A nanobody against a Psychrobacter thioredoxin family protein

The target was a thioredoxin family protein from Psychrobacter, or possibly one domain of it.

Target sequence: MHNGNNIKALRARIIEASPNLCSAESSDKWWLLGTSGCHLCEIAEQLMVRFQSVQPITYENVDIADFNEDLMMEFATTIPVILTPSKRLDYPFSVMDLQQLLAHN

The binder was a nanobody, numbered here sequentially along its chain rather than by an antibody scheme.

Starting sequence: QVQLVESGGGLVQAGGTLKLSCAASGSISSIHLMAWYRQAPGKQRELVASILSRGITIYADSVKGRFTISKDNAENTLYLRMNSLKPEDTAVYYCKAQQVLGDTRYEYWGQGTQVTVSS

The two are predicted to dock like this:
């Protein structure tokens, strides 16, 4: 379990590795880390879309295939992963886990 | 259930080559990720190499350029060809598989195979 300072640093590393992320606009969004061909990533996105329809969150898909190899190694066996500005949540996660994640921000 | 059996370890001199195999058997449909890990004495188990979906391969910096991961889908066997072996590569090497059934991820580990690199 990572503390908020570690997550802030991790998100900064990801912004450097992913030039398509707009740092100002993405700094408050939840990130759903995944990649194409990842079945659990598809399931996680379906859950995120349903959660977003009833809760006030915004999220962006972040493809770990765009990362440098060190970052890719960090997530390759754990995706899908949700990164908020302060928290990390690895699959599996439920609607209740997402609600708890929202409540702590 | 999935069983993973590693083989191909042994004693080799520095600069040598070994090829590890991991044969998967049992309910092997829906295995979508396979990886090699290693654990040296007194250290934490670390990821060495993995094949992700659609054949993307990743390697730890310490082995990049020397090790090659591959998979034979017809034989359901994962390989690790290790060239230019160093004493620092001495470890028990473990095969790992991730299987996805529905919305649930299952992980399976082999028993490990010892690799010892003498100087």
């Amino acid at each position: 379990m990572h503390n908020g300072n570690n997550i802030k640093a991790l998100r900064a590393r990801i912004i450097e590795a992913s030039p398509n992320l707009c740092s100002a606009e993405s700094s408050d969004k939840w990130w759903l880390l995944g990649t194409s061909g990842c079945h659990l990533c598809e399931i996680a996105e379906q859950l995120m879309v349903r959660f977003q329809s009833v809760q006030p969150i915004t999220y962006e898909n972040v493809d770990i295939a765009d990362f440098n190899e060190d970052l890719m190694m960090e997530f390759a066996t754990t995706i899908p992963v949700i990164l908020t500005p302060s928290k990390r949540l690895d699959y599996p996660f439920s609607v209740m886990d997402l609600q708890q994640l929202l409540a702590h921000n | 259930q999935v069983q993973l059996v590693e083989s191909g370890g042994g004693l080799v001199q520095a600069g040598g080559t070994l090829k590890l195999s991991c044969a998967a058997s049992g309910s092997i449909s829906s295995i979508h990720l396979m990886a090699w890990y290693r654990q040296a004495p007194g250290k934490q188990r670390e990821l060495v190499a993995s094949i992700l979906s659609r054949g993307i391969t990743i390697y730890a910096d310490s082995v990049k350029g020397r090790f090659t991961i591959s998979k034979d889908n017809a034989e359901n066997t994962l390989y690790l060809r290790m060239n230019s072996l160093k004493p620092e590569d001495t470890a028990v090497y473990y095969c790992k598989a991730q299987q996805v059934l529905g919305d649930t991820r299952y992980e399976y580990w082999g028993q490990g195979t010892q690799v010892t690199v003498s100087s």

The site on the target included the loop from Thr35 to Cys38, the helical residues His39, Leu40 and Ile43 just beyond it, a largely helical stretch from Ala65 to Thr78, the loop residues Ile79 and Pro80, and Tyr91 on a strand. All structures and binding effects described here were computed, so however plausible they seem, none is a measurement. Each mutant was compared with the reference, meaning the best design up to that point.

The first mutation was I58V, in the binder's CDR2, where isoleucine rested against the target's Met72 and Met73. It was predicted to be neutral. Valine reached both methionines and also touched Glu69, so a slightly smaller branched side chain apparently covered this greasy patch well enough. Ile58 stayed.

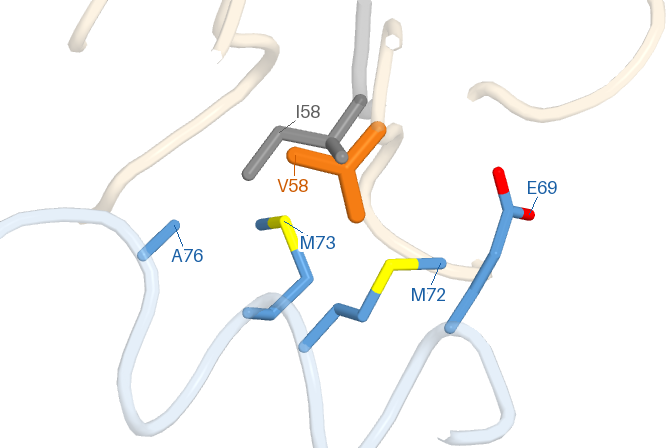
I58V beside Glu69, Met72, Met73 and Ala76, with the old side chain gray, the new one orange and target residues blue. Dashes in these pictures mark polar contacts in a single prediction; some don't hold up in repeat predictions, and the text doesn't count them.

Next came D103Y in CDR3. The aspartate lay against the target's Ile43, and its backbone hydrogen-bonded to Tyr91. The calculation disfavored this mutant. It could not be placed reliably on the target, leaving no new contacts to interpret, though the large ring may have been hard to accommodate.

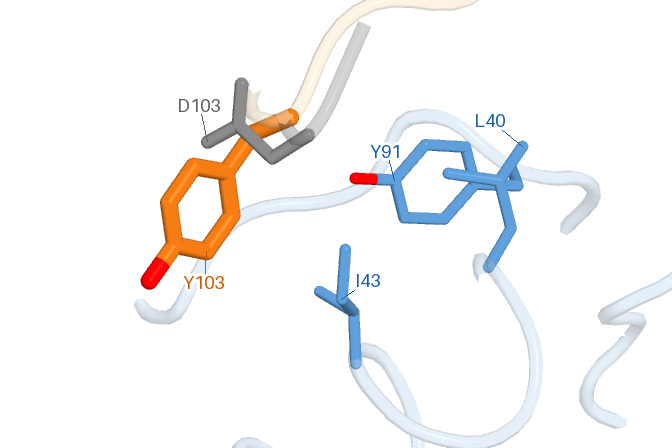
D103Y with the target's Leu40, Ile43 and Tyr91.

Y106V changed a CDR3 tyrosine that made no consistent contact with the target. The modelled interaction got much weaker, and the position of the binder became uncertain. Interface contacts did not explain this. Perhaps the tyrosine supported the shape of CDR3 from within the nanobody.

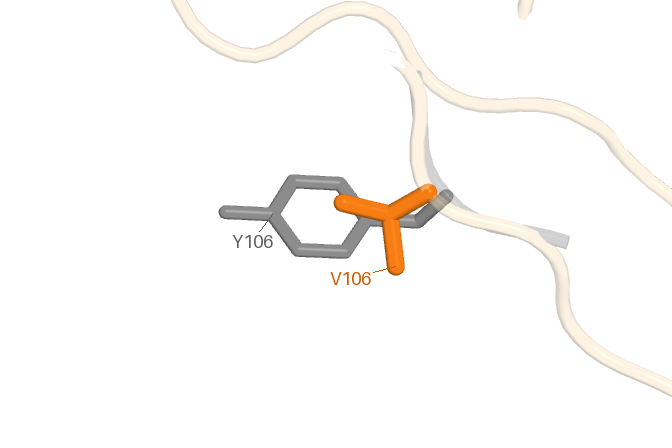
Y106V, with no target residue near enough to be drawn.

In CDR2, S53I replaced a serine that hydrogen-bonded to the backbone of the target's Ser36. This was predicted to strengthen binding. The isoleucine gave up that bond and settled against Gly37 and Cys38. Glycine leaves its backbone exposed and cysteine is fairly nonpolar, so covering them was probably worth more than a hydrogen bond that water could also supply. The mutant became the reference.

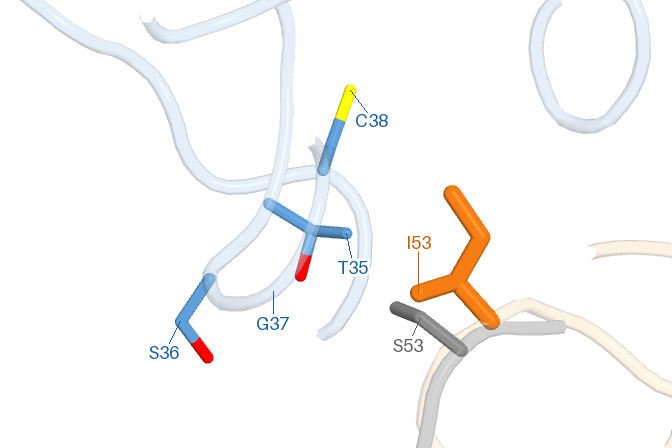
S53I with the target's Thr35, Ser36, Gly37 and Cys38.

V100N put an amide in place of a CDR3 valine that touched the target's Leu40. The change was computed to be unfavorable. Asparagine still lay against Leu40. Elsewhere, the binder's His32 gained contacts with Cys38, Ala76 and Ile79, while its Ile58 lost one with Glu69. A likely cost was that the short polar side chain sat against a leucine without finding a hydrogen-bond partner.

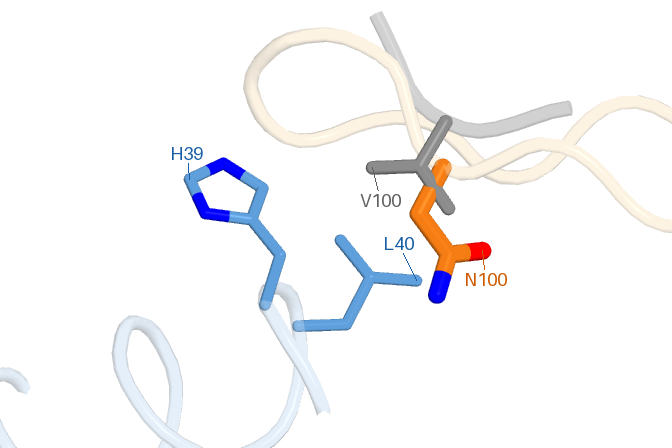
V100N with the target's His39 and Leu40.

The following mutant combined I56M and R105M. Ile56, in CDR2, touched the target's Ala65. Arg105, in CDR3, lay along Leu40 and Thr78 and hydrogen-bonded to the backbone of Thr78 and Ile79. The pair was predicted to be strongly deleterious, and no dependable binding arrangement emerged. Methionine could not have made the arginine's hydrogen bonds, but this mutant alone could not apportion blame between the mutations.

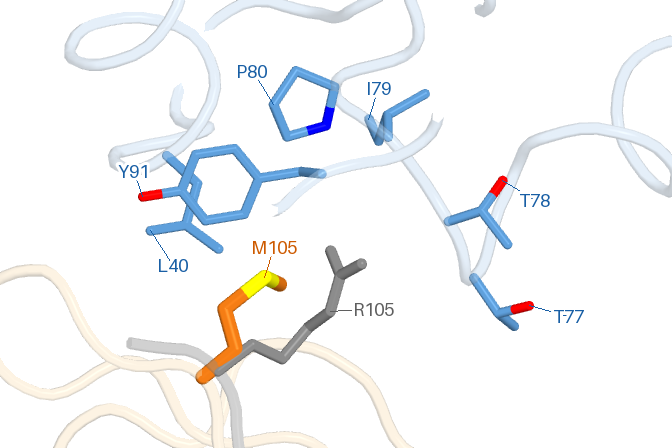
R105M, overlaid on the reference pose, with the target's Leu40, Thr77, Thr78, Ile79, Pro80 and Tyr91.

R54Q altered a CDR2 arginine that hydrogen-bonded to the target's Thr35 and Ser36, leaned on Ser36 and formed a salt bridge with Asp63. The modelled interaction hardly changed. Glutamine lost the salt bridge but bonded to Thr35 and Ser36, including the serine's backbone, which suggested that the charge was dispensable. The reference kept its arginine.

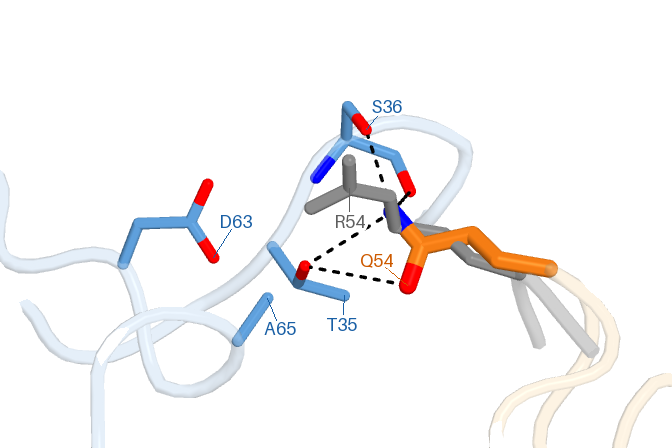
R54Q with the target's Thr35, Ser36, Asp63 and Ala65.

R54N put a shorter amide in place of the same arginine, with its links to Thr35, Ser36 and Asp63. This too was predicted to be neutral and was not adopted. Asparagine kept only the hydrogen bonding to Thr35, so the position seemed undemanding, at least among polar residues.

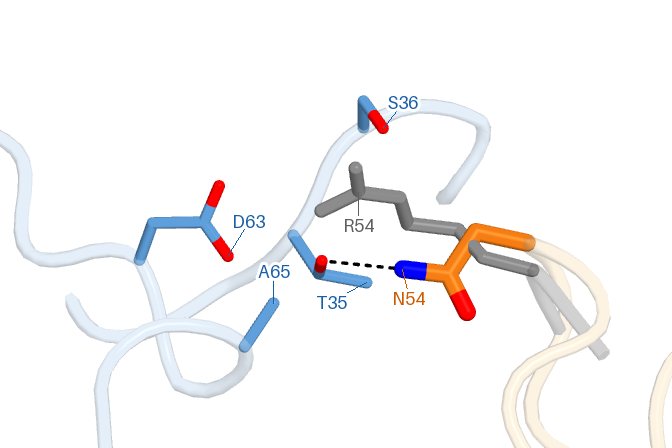
R54N with the target's Thr35, Ser36, Asp63 and Ala65.

R105T stood alone, replacing the arginine that ran past the target's Leu40 to the backbone of Thr78 and Ile79. It was predicted to weaken binding greatly, and the model found no trustworthy placement for the nanobody. Threonine can donate a hydrogen bond, but it was probably far too short to reach that backbone.

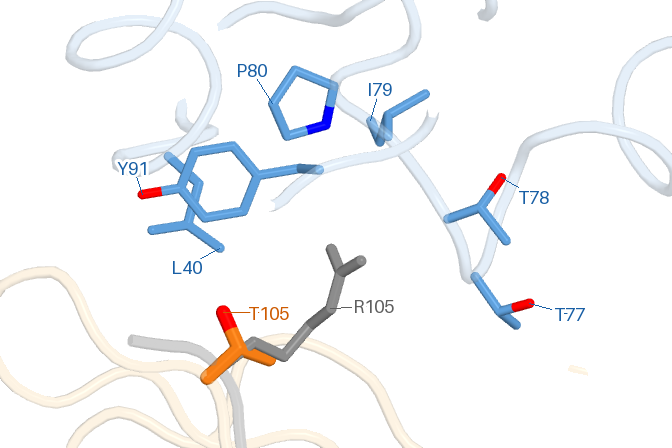
R105T, overlaid on the reference pose, with the target's Leu40, Thr77, Thr78, Ile79, Pro80 and Tyr91.

R105W exchanged that arginine, and its contacts with Leu40, Thr78 and Ile79, for a large aromatic residue. The calculation strongly disfavored it, again without a clear binding geometry. Bulk was apparently no substitute, since a rigid indole cannot mimic a flexible chain ending in several hydrogen-bond donors.

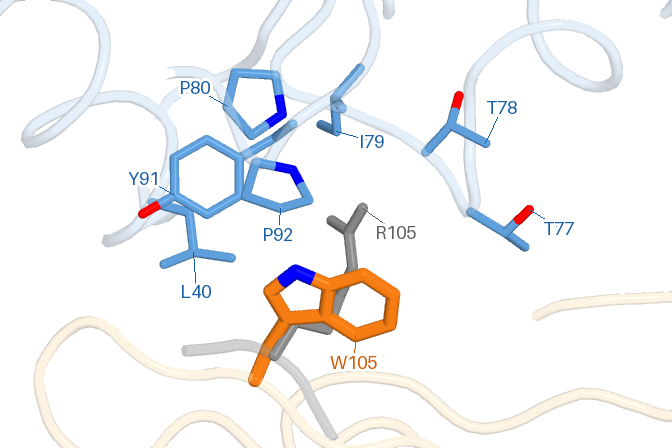
R105W, overlaid on the reference pose, with the target's Leu40, Thr77, Thr78, Ile79, Pro80, Tyr91 and Pro92.

With R105S, a small polar residue took over from the arginine bonded to the Thr78 and Ile79 backbone. The modelled interaction got far weaker, and the pose was once more unresolved. Taken together, the substitutions suggested that this spot needed both arginine's reach and its guanidinium group, a good partner for backbone carbonyls.

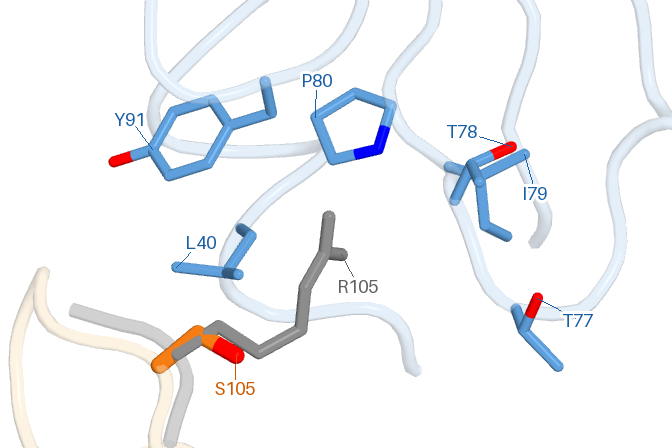
R105S, overlaid on the reference pose, with the target's Leu40, Thr77, Thr78, Ile79, Pro80 and Tyr91.

L52G removed a CDR2 side chain that rested on the target's Ala76. The result was computed to be highly unfavorable. Glycine made no lasting contact with the target. The deletion presumably left a gap beside the alanine, and may also have loosened CDR2.

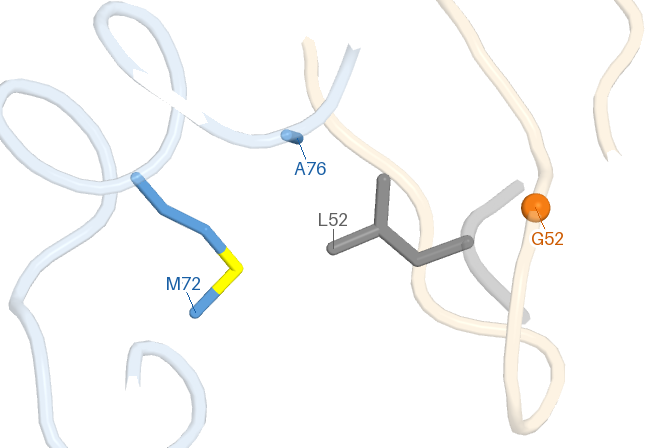
L52G with the target's Met72 and Ala76.

Then R54N was paired with V100Q, replacing both the arginine that met Thr35, Ser36 and Asp63 and the valine that touched Leu40. This mutant was predicted to strengthen binding greatly, and it became the reference. Asn54 hydrogen-bonded to Thr35 and Ser36. Gln100 lay against His39 and Leu40 and hydrogen-bonded to the backbone of both. In the binder's CDR1, His32 gained contacts with Cys38 and Ala76, and Leu33 with Ala76, while Ile58 lost its contact with Glu69.

Because R54N alone had been neutral in the calculation, the gain probably came from V100Q, although that mutation was never tried without it. Glutamine is one methylene longer than asparagine, which plausibly let its amide reach backbone groups near the start of the target's helix that Asn100 had missed.

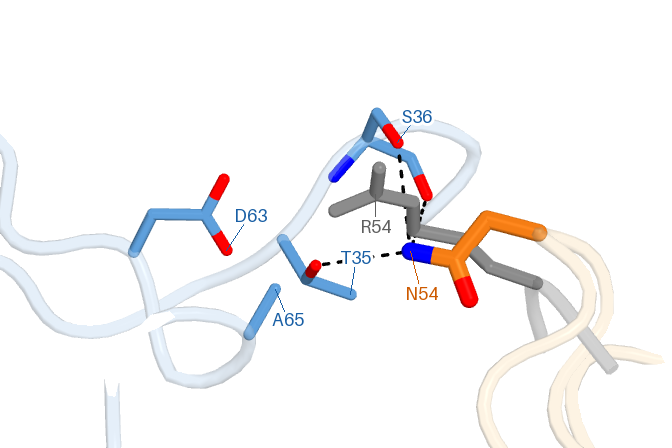
R54N with the target's Thr35, Ser36, Asp63 and Ala65.

Another double mutant joined I58L and G102P. Ile58 covered the target's Met72 and Met73, and the backbone of Gly102, in CDR3, hydrogen-bonded to His39. The calculation disfavored the combination by a wide margin. Leucine still touched both methionines and added Glu69. The backbone of Pro102 bonded to Tyr91 instead of His39, and the binder's Asp103 lost its own backbone bond to Tyr91. Proline is rigid and lacks an amide hydrogen, so it may have distorted the loop, but neither mutation was tested separately.

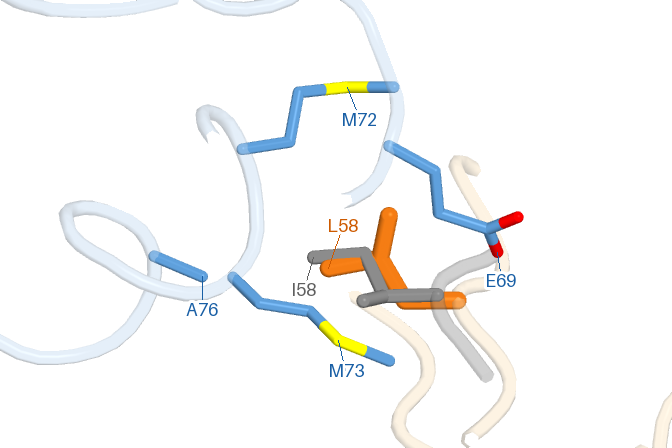
I58L with the target's Glu69, Met72, Met73 and Ala76.

D103E lengthened an aspartate whose only contact in this reference was its backbone hydrogen bond to the target's Tyr91. The predicted effect was neutral. Glutamate preserved that bond and also touched Ile43, apparently to little benefit, and the reference stayed as it was.

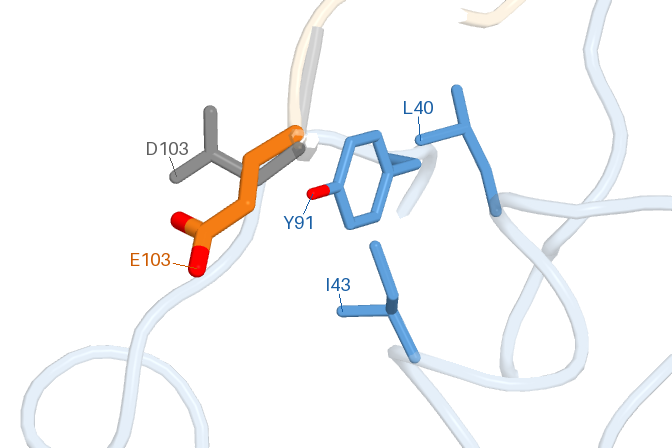
D103E with the target's Leu40, Ile43 and Tyr91.

In CDR1, H32F replaced a histidine that lay against the target's Cys38 and hydrogen-bonded to the backbone of Ala76. The modelled interaction got stronger. Phenylalanine gave up the hydrogen bond but spread across Thr35, Gly37, Cys38 and Ile79. As at position 53, nonpolar coverage of this loop seemed to outweigh a polar contact. This mutant became the reference.

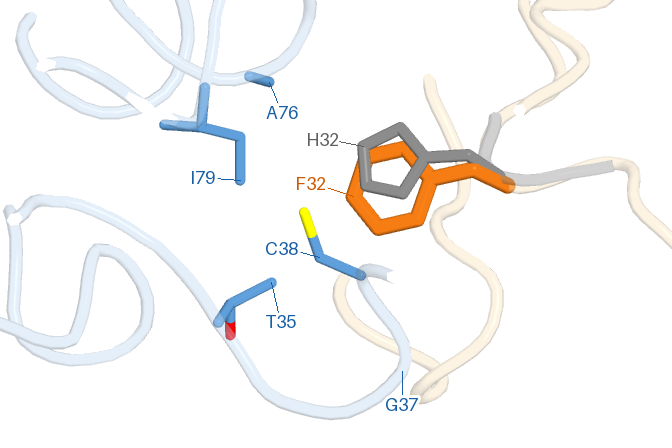
H32F with the target's Thr35, Gly37, Cys38, Ala76 and Ile79.

D103V removed the charge from the aspartate whose backbone bonded to Tyr91. Predicted binding was essentially unchanged, and the mutation was not kept. Valine maintained the backbone bond, and the binder's Asn54 picked up a packing contact with Ser36. Position 103 thus seemed to work mainly through its backbone, accepting modest side chains, although tyrosine had been disfavored in the starting design.

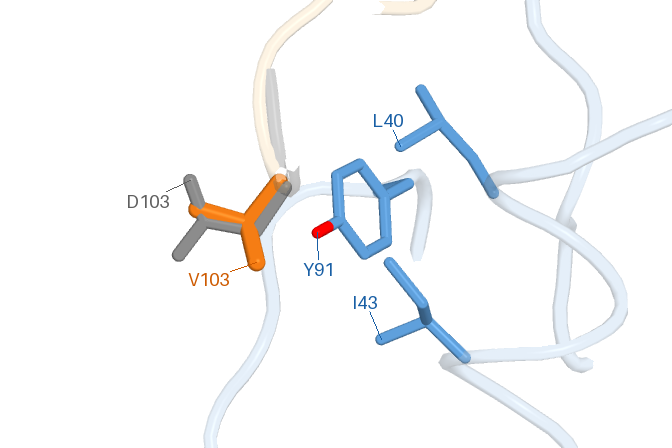
D103V with the target's Leu40, Ile43 and Tyr91.

The best design overall carried H32F, S53I, R54N and V100Q. It was predicted to bind far more strongly than the starting nanobody, and its interface was modelled with confidence.

Final sequence: QVQLVESGGGLVQAGGTLKLSCAASGSISSIFLMAWYRQAPGKQRELVASILINGITIYADSVKGRFTISKDNAENTLYLRMNSLKPEDTAVYYCKAQQQLGDTRYEYWGQGTQVTVSS

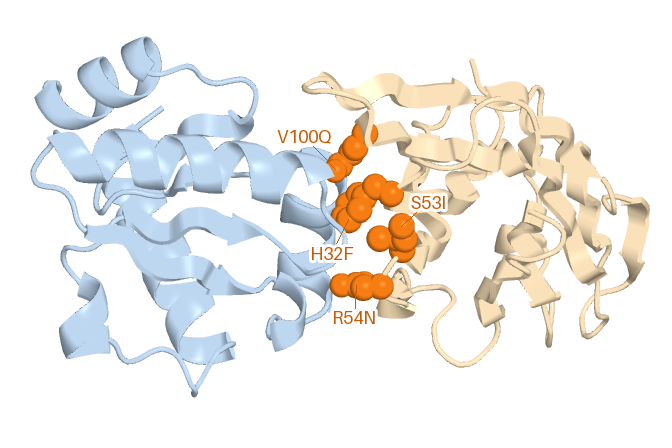
The final complex, with the target pale blue, the binder pale orange and the side chains that differ from the start shown as orange spheres.

So what did this target want from a binder? The predictions favored nonpolar cover around its Gly37 and Cys38, supplied by the binder's Phe32 and Ile53, and long hydrogen-bonding side chains aimed at exposed backbone. Gln100 reached the backbone of His39 and Leu40, and Arg105 that of Thr78, Ile79 and Tyr91. Isoleucine or valine at binder position 58 suited the target's Met72 and Met73. There was room to vary position 54 among the polar residues tried, and position 103 among aspartate, glutamate and valine.

The predictions argued against replacing Arg105, stripping Leu52 to glycine, exchanging Tyr106 for valine, and using asparagine at position 100 or tyrosine at 103. They also warned against combining Leu58 with Pro102, possibly because the backbone at the tip of CDR3 needed to keep its hold on the target's His39 and Tyr91.